# Reshaping a nanobody against a DUF5615 domain-containing protein

The surface this nanobody covers, on a bacterial DUF5615 domain-containing protein, consists mainly of a helix and a neighboring strand near the C-terminus. The helix mixes hydrophobic and charged side chains, while the strand is rich in arginine.

Target sequence: MRLLVDMNLSPDWIPVLEAWGWEAIHWIDVGAPNAPDTELLAHARDKDRIVLTQDLDFAQLLFAARETGPSVVILRIADEFDSAVRLHVCEMIRLAAEDLTNGALLTISASRARLRKLPI

Starting nanobody: EVQLVESGGGLVQAGGSLRLSCAASGFEGVETKAYWYRQAPGKQRVVVASISIDGSTRYSNSVKGRFTISRDNAKNTVYLQMNSLKPEDTAVYYCARIAMIPGFIIRHWGQGTQVTVSS

Predicted starting complex, target first:
């Protein structure tokens, strides 16, 4: 899996995701810090990356576009720096890996993840 | 509706053994993985052991060779056998069980059980 980490998540996620065997880049190394979400989605689509974000607006953008990609993982968590939270997030991503590779929206909260295949 | 009931914690002397149980009721869907976590006073909650639905197990280095995770599917119960206990094993132990149902992946938590190992 190849992920693109949004500006609303710490670059510290890069080594966390890489430890699980995934390629990851952070948007701070790709484009403008204030780029609109549509630019980030377009980049993720063009480069076959899964977006990792805390921004719920990505769900509405995916719904409006009615496209089969890119896949988006939305985090609705309390503390992105907590090691148990990081483990939980990575396990939910791994369990959803087949769907995320084929086009999905995964929304991860404290104890569950909602998985919706694209288009939505 | 899903309830995880943890039991088997308590006070034990160093070198002793305890067996923790995590019984589930109302569990629906396909269980994928179960975990035991622990949280020592003032520290973060960390994984101790896991068991996947295919029976494969993993352990943290600190408990490998002393702890054994197992599952009894007929009783819908996950166990942690803890042998050769040390004072540093003192913690609240939490069971977590992950299930997949249509449209969701759910991690269920128990309330935790205290394990205290005296020197």
């Amino acid at each position: 899996m190849r992920l693109l980490v949004d500006m609303n998540l710490s670059p510290d996620w890069i080594p966390v995701l890489e430890a699980w065997g995934w390629e990851a880049i952070h948007w701070i190394d790709v484009g403008a810090p204030n780029a609109p979400d549509t630019e980030l989605l377009a980049h993720a689509r063009d480069k076959d990356r899964i977006v990792l974000t805390q921004d719920l607006d990505f769900a509405q953008l995916l719904f409006a576009a009615r496209e089969t990609g890119p896949s988006v993982v939305i985090l609705r968590i309390a503390d992105e720096f907590d090691s148990a939270v990081r483990l939980h997030v990575c396990e939910m991503i791994r369990l959803a890996a087949e769907d995320l590779t084929n086009g999905a929206l995964l929304t991860i909260s404290a104890s569950r993840a909602r998985l919706r295949k694209l288009p939505i | 509706e899903v309830q995880l009931v943890e039991s088997g914690g308590g006070l034990v002397q160093a070198g002793g053994s305890l067996r923790l149980s995590c019984a589930a009721s109302g569990f629906e869907g396909v269980e994928t993985k179960a975990y035991w976590y622990r949280q020592a006073p003032g520290k973060q909650r960390v994984v101790v052991a896991s068991i996947s639905i295919d029976g494969s197990t993993r352990y943290s280095n600190s408990v490998k060779g002393r702890f054994t995770i197992s599952r009894d599917n007929a009783k819908n119960t996950v166990y942690l056998q803890m042998n050769s206990l040390k004072p540093e094993d003192t913690a609240v132990y939490y069971c977590a069980r992950i299930a997949m149902i249509p449209g969701f992946i759910i991690r269920h938590w128990g309330q935790g059980t205290q394990v205290t190992v005296s020197s």

Every structure and every effect on binding described here is a computational prediction, not an experimental measurement. Numbering is sequential along each chain and follows no antibody scheme.

At the start, the binder's CDR3 pairs backbone to backbone with the target strand, while side chains from CDR1, CDR3 and the framework meet the helix. Each variant is made from, and compared with, the best design so far, called the parent.

## Gly103Tyr + Ile105Arg

Both positions lie in CDR3. Gly103 makes a backbone hydrogen bond to target Leu115, and Ile105 makes one to target Ala113 while resting its side chain on target Met92 and Leu95.

The modelled interface deteriorates, and the parent stays. The variant cannot be placed reliably, so its contacts are unknown. Putting a charge against a hydrophobic patch is a plausible cost, though the tyrosine may also contribute.

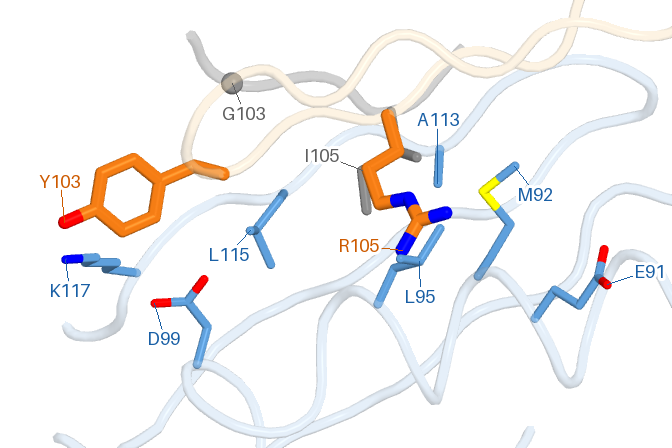
Ile105Arg and Gly103Tyr laid onto the parent's pose near target Met92, Leu95 and Leu115, with old side chains gray, new ones orange and target residues blue. Dashes in these pictures mark polar contacts in a single prediction; the text goes by what most predictions agree on, which may be fewer bonds.

## Gly103Arg + Ile106Tyr

Binder Gly103, the backbone partner of target Leu115, now changes along with Ile106, which lies against target Arg112.

Predicted affinity is lower, and neither replacement is kept. No dependable binding geometry emerges. An added arginine may be unwelcome beside an already basic strand, but its effect cannot be separated from the tyrosine's.

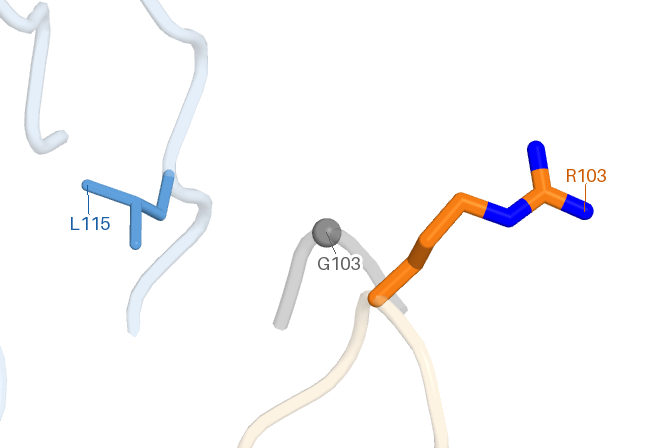
Gly103Arg laid onto the parent's pose beside target Leu115.

## Lys33Met + Ser52Asp

Lys33, in CDR1, holds its positive charge close to target Arg94. Ser52, in CDR2, has no consistent contact with the target.

This pair is predicted to strengthen binding, and the variant becomes the parent. Asp52 forms a salt bridge with target Arg94, while Met33 only grazes target Glu91, Arg94 and Leu95. The replacements probably work on the same problem, one removing a repulsion and the other supplying a countercharge, although their shares are unknown.

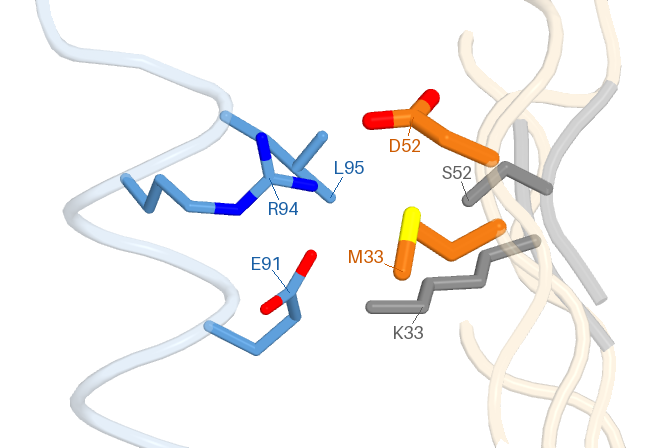
Lys33Met and Ser52Asp with target Glu91, Arg94 and Leu95.

## Phe104Pro + Ile106Pro

In the paired stretch of CDR3, Phe104 and Ile106 lean against the target strand's arginines, Arg114 and Arg112.

The result is a large predicted loss, and the variant is dropped. Its pose is too uncertain to read. Proline lacks an amide hydrogen and restricts the backbone, so placing it at both positions probably distorts the extended shape needed for strand pairing.

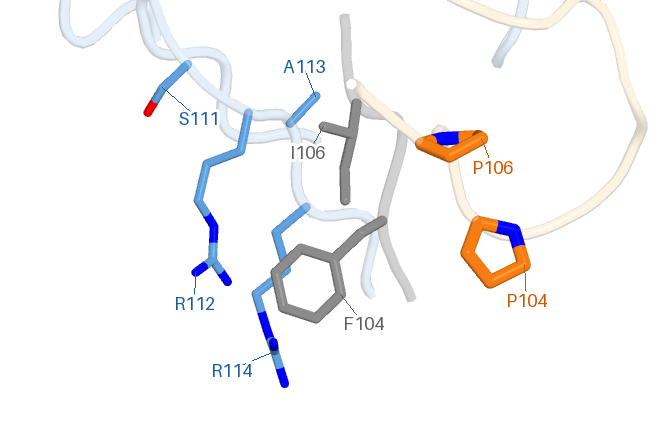
Phe104Pro and Ile106Pro beside target Ser111 through Arg114.

## Thr32Leu + Met100Arg

Thr32 in CDR1 sits against target Leu95, a residue that Met100 in CDR3 only brushes.

The modelled interface improves, and both replacements are carried forward. Leu32 keeps the contact with target Leu95, and Arg100 forms a salt bridge with target Asp99. Leucine plausibly suits a hydrophobic neighbor better than threonine does, and arginine engages an acid that methionine could not pair with. Either or both could explain the gain.

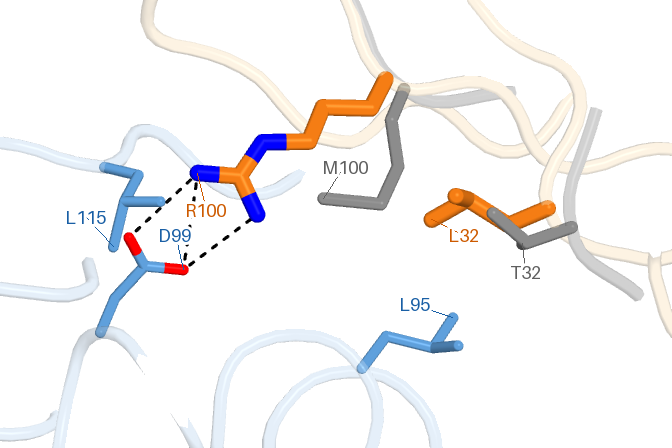
Met100Arg and Thr32Leu with target Leu95, Asp99 and Leu115.

## Pro102Gly + Phe104Ile

Pro102 in CDR3 makes no lasting target contact. In this parent, binder Phe104 lies against both Arg112 and Arg114 of the target.

The pair is predicted to weaken binding and is discarded. Gly102 also finds no partner, Ile104 retains only target Arg114, and binder Ile105 loses a contact with target Ala96. Glycine may loosen the loop, and isoleucine lacks the flat aromatic face that stacks well with arginine.

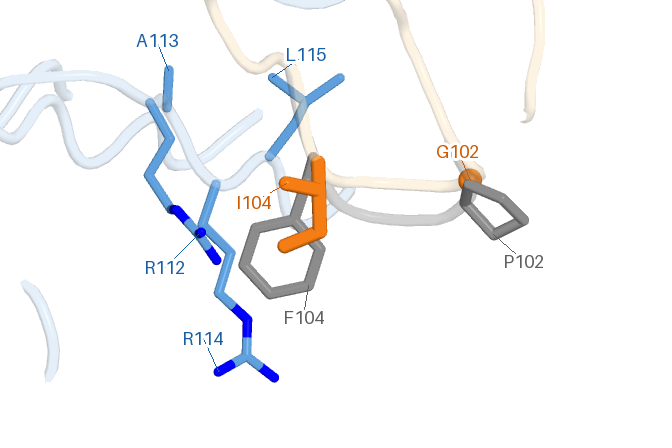
Phe104Ile and Pro102Gly beside target Arg112 through Leu115.

## Arg58Asp + Ile106Ser

Arg58 in CDR2 has no regular partner on the target, whereas binder Ile106 contacts target Arg112.

Predicted affinity falls, so the parent stands. Asp58 remains unengaged, Ser106 only skims target Met92, Ser111 and Arg112, and framework Val47 loses its contact with target Leu87. Serine is probably too small and polar to cover the aliphatic stem of the target arginine as isoleucine does.

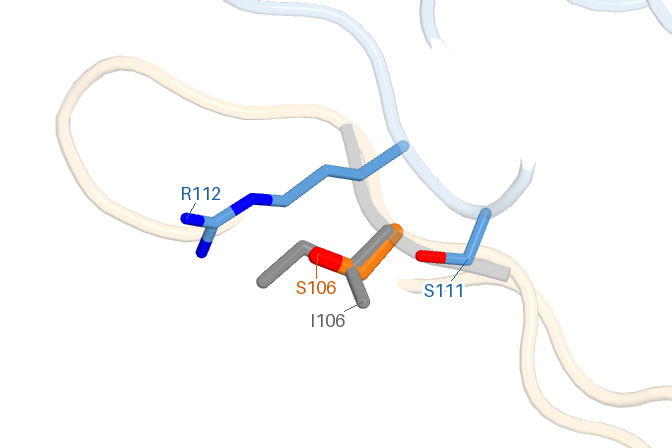
Ile106Ser with target Ser111 and Arg112.

## Gly103Thr + Phe104Ile

These CDR3 neighbors both meet the target strand, Gly103 through its backbone bond to Leu115 and Phe104 through its ring against Arg112 and Arg114.

The variant brings a predicted loss and is set aside. Yet Thr103 keeps the hydrogen bond and Ile104 touches both arginines, so the contacts alone do not explain the result.

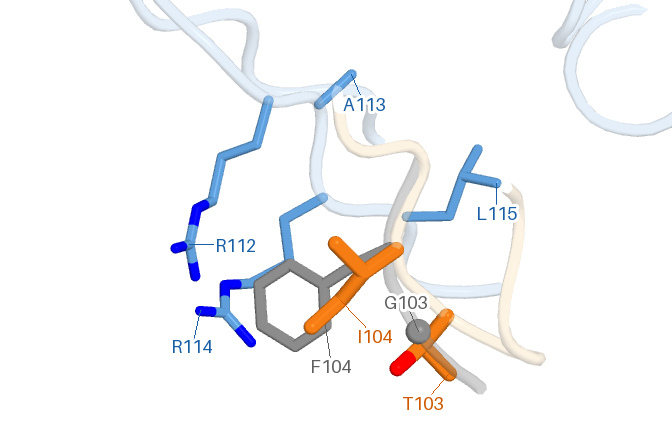
Phe104Ile and Gly103Thr along target Arg112 through Leu115.

## Pro102Gly + Gly103Thr

Here binder Pro102, which has no stable contact, changes together with Gly103, which bonds to the backbone of target Leu115.

The modelled interface deteriorates, leaving the parent in place. Gly102 stays free and Thr103 preserves the backbone bond. Binder Tyr37 gains a hydrogen bond to target Glu91, but binder Ile105 slips away from target Ala96. That slip also accompanied the earlier Pro102Gly, which suggests that the proline may help set the loop's shape.

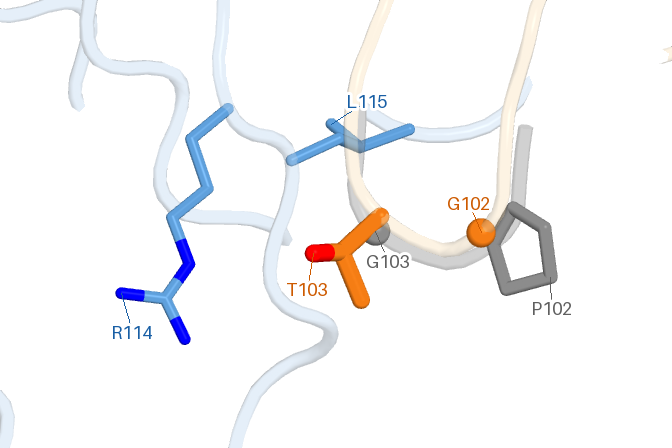
Gly103Thr and Pro102Gly near target Arg114 and Leu115.

## Phe104Ile + Ile106Ser

Binder Phe104 covers target Arg112 and Arg114, and binder Ile106 shares the contact with Arg112.

Binding is predicted to weaken, and the pair is not retained. Ile104 holds only target Arg112, Ser106 makes glancing contact with target Met92, Ser111 and Arg112, and binder Ile105 loses target Ala96. The smaller side chains appear to leave the strand less well covered.

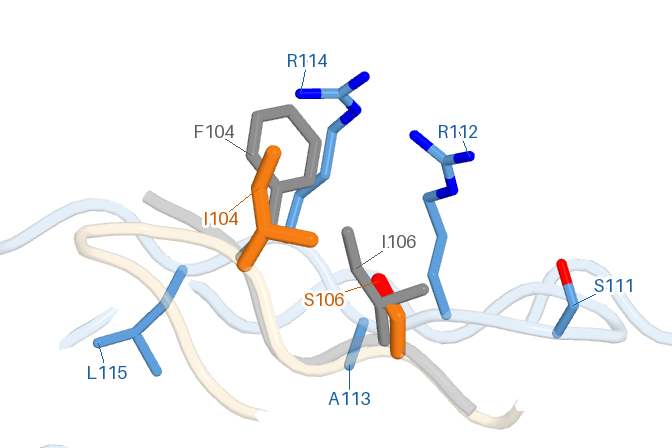
Phe104Ile and Ile106Ser along target Ser111 through Leu115.

## Gly103Thr + Ile106Ser

In the parent's CDR3, Gly103 pairs with the backbone of target Leu115 and Ile106 rests on target Arg112.

Predicted affinity is lower, and the parent is unchanged. Thr103 maintains the pairing and binder Ile105 picks up a contact with target Leu115, but Ser106 scarcely reaches target Ser111 and Arg112. Thinner packing at position 106 is a likely cost, as in the other variants with serine there.

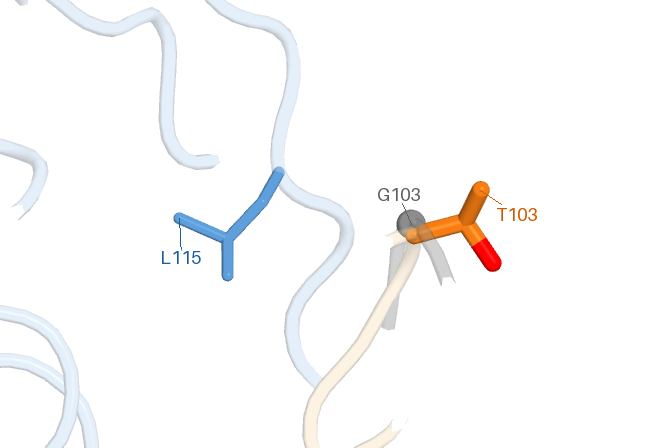
Gly103Thr beside target Leu115.

## Ser56Asp + Gly103Thr

Ser56 in CDR2 does not engage the target in any sustained way, while binder Gly103 contributes its backbone bond to target Leu115.

This is a predicted loss, and both replacements are dropped. Asp56 finds no partner, Thr103 keeps the bond, and binder Val47 comes away from target Leu87. Threonine at 103 has now fared worse with several different companions. The position may favor glycine's backbone freedom, though no variant tests that alone.

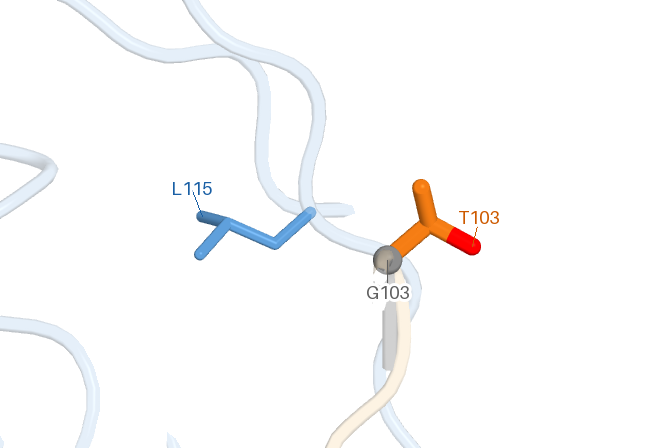
Gly103Thr and its neighbor on the target, Leu115.

## Asp54Gly + Phe104Ile

Asp54 is another CDR2 residue without a persistent target contact. Binder Phe104 spans target Arg112 and Arg114.

The modelled interface deteriorates, and the variant is not kept. Gly54 remains out of contact and Ile104 still meets both arginines, so no lost contact accounts for the outcome. The repeated losses with Ile104 suggest a preference for the aromatic ring, although glycine could also unsettle CDR2.

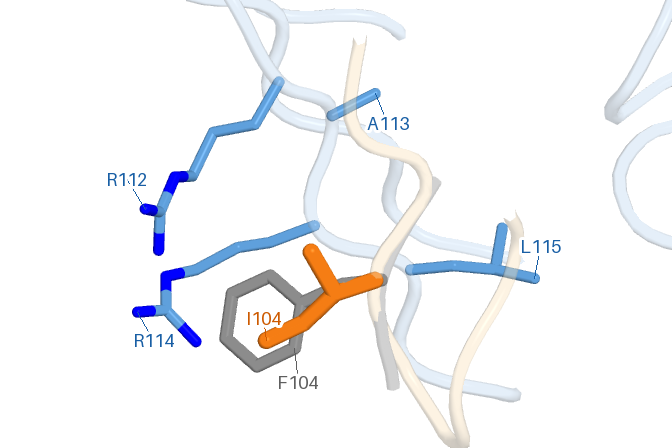
Phe104Ile with target Arg112 through Leu115.

## Ile105Ser + Arg107Tyr

These CDR3 residues each touch both parts of the site. Ile105 sits on target Met92, Leu95 and Ala96 and pairs with the backbone of target Ala113. Arg107 hydrogen-bonds to target His88 and pairs with the backbone of target Ser111.

Predicted affinity is far lower, and the parent stays. The model gives no trustworthy placement. Serine would leave the hydrophobic patch largely uncovered, and tyrosine may not reproduce the arginine's hydrogen bonding.

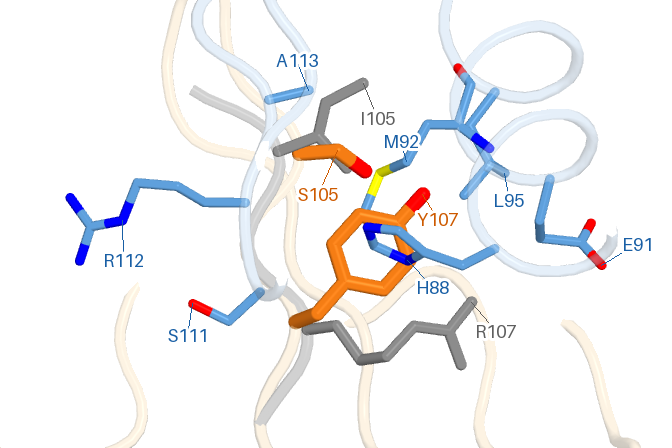
Arg107Tyr and Ile105Ser laid onto the parent's pose near target His88, Met92, Leu95, Ser111 and Ala113.

## Leu32Asp + Arg107Gly

Leu32 in CDR1 contacts target Leu95, and binder Arg107 links target His88 with the backbone of target Ser111.

The pair is predicted to weaken binding greatly and is rejected. With the pose unresolved, the reasons are conjecture. Aspartate would put a charge against a leucine, while glycine would remove the side chain that reaches the histidine and make the end of the paired stretch more flexible.

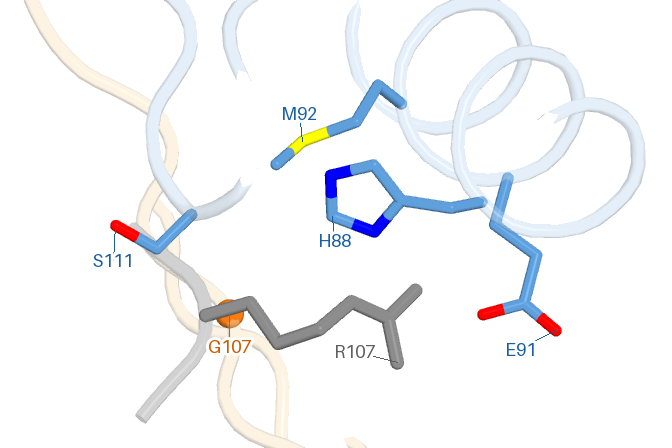
Arg107Gly with target His88, Glu91, Met92 and Ser111.

## Arg58Glu + Ile98Tyr

Arg58 in CDR2 has no settled target contact. Ile98, near the beginning of CDR3, touches target Leu95.

The variant yields a predicted gain and becomes the parent. Tyr98 lies across target His88, Glu91, Met92 and Leu95 and hydrogen-bonds to His88. Nearby, binder Tyr35 gains contact with target Leu87, and binder Arg107 adds a hydrogen bond to the backbone of target Ala110.

The tyrosine offers the more visible explanation, with a ring that covers more of the helix and a hydroxyl suited to a polar partner. Glu58 still has no regular contact, but a longer-range electrostatic contribution cannot be excluded.

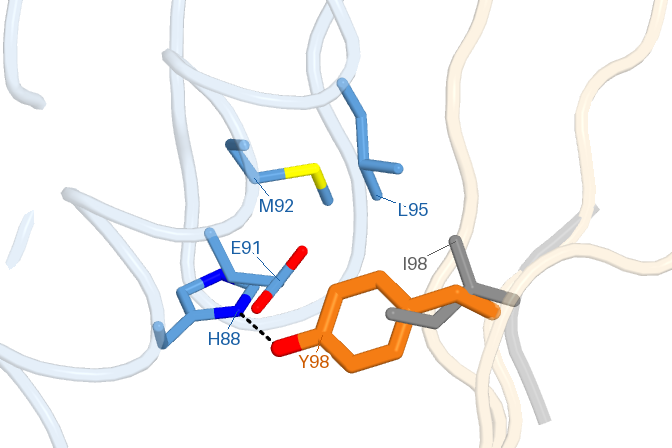
Ile98Tyr with target His88, Glu91, Met92 and Leu95.

## Arg100Phe + Gly103Met

In CDR3, Arg100 forms the salt bridge to target Asp99, and Gly103 bonds to the backbone of target Leu115.

The modelled interface deteriorates sharply, and the parent is retained. The variant has no reliable pose to inspect. Phenylalanine cannot make the salt bridge, and methionine adds a side chain where glycine seems preferred, so both may contribute.

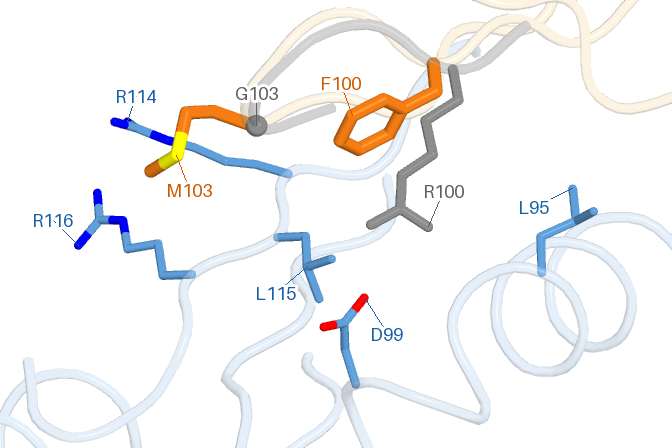
Gly103Met and Arg100Phe near target Leu95, Asp99, Arg114 and Leu115.

## Tyr35Gly + Asp52Glu

Tyr35 in CDR1 rests against target Leu87 and Glu91 and hydrogen-bonds to the latter. Asp52 in CDR2 pairs with target Arg94.

Predicted affinity is lower, and neither replacement is adopted. Glu52 preserves the salt bridge, but Gly35 no longer holds on to the target. New contacts from binder Met33 to target Leu95 and from binder Gln44 to target Ser83 do not compensate, nor does a hydrogen bond from binder Tyr37 to target Glu91. Removing the tyrosine is the likelier cost, although the longer acid may also fit less well.

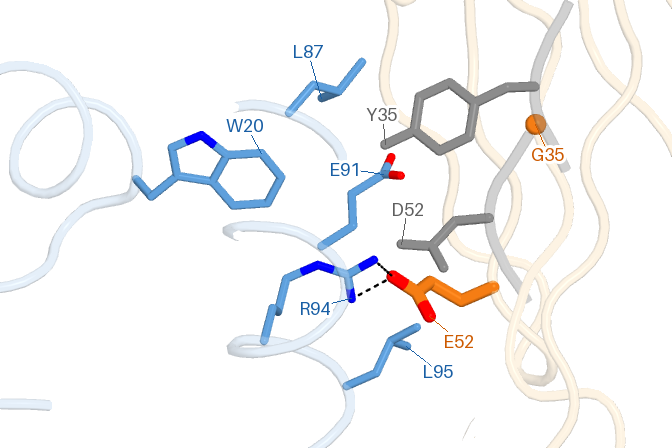
Tyr35Gly and Asp52Glu near target Leu87, Glu91 and Arg94.

## Thr32Leu + Lys33Met + Ser52Asp + Arg58Glu + Ile98Tyr + Met100Arg

The best design combines these retained replacements, and its modelled interface is both confidently placed and greatly improved over the start.

Final nanobody: EVQLVESGGGLVQAGGSLRLSCAASGFEGVELMAYWYRQAPGKQRVVVASIDIDGSTEYSNSVKGRFTISRDNAKNTVYLQMNSLKPEDTAVYYCARYARIPGFIIRHWGQGTQVTVSS

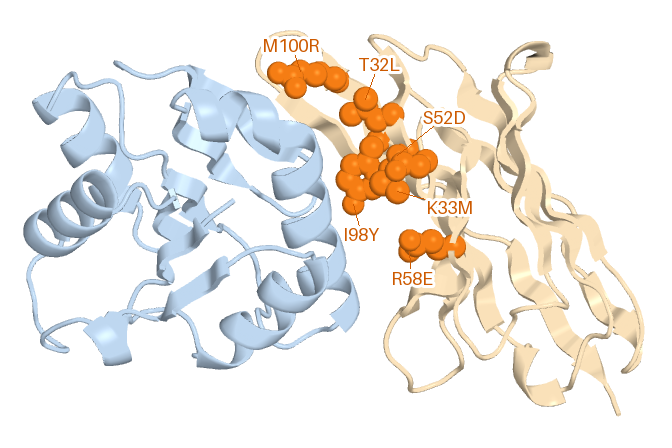
The whole final complex, with the target pale blue, the binder pale orange and the side chains that differ from the start as orange spheres.

## What this target wants from a binder

Because replacements came in pairs, preferences at individual positions are inferences. Along the target strand, the predictions favor keeping binder residues 103 to 107 as they began, with backbone bonds from 103, 105 and 107 to target Leu115, Ala113 and Ser111. That means glycine at 103, an aromatic ring at 104 and a substantial hydrophobic side chain at 106 against the target arginines. It also means isoleucine at 105 for target Met92, Leu95 and Ala96, and arginine at 107 for target His88.

The predicted gains center on the helix. There the models favor leucine at binder position 32 against target Leu95, and tyrosines at 35 and 98 that combine packing with hydrogen bonds to target Glu91 and His88. Framework Tyr37 and Val47 help cover target Leu87. The predictions also favor matched charges, with an acid at binder 52 and a neutral residue at 33 near target Arg94, and arginine at binder 100 opposite target Asp99.

The predictions disfavor charged or small polar side chains on the hydrophobic patch, a positive charge beside target Arg94, prolines within the paired stretch of CDR3, and trimming away the large binder side chains at 35 and 104 to 107.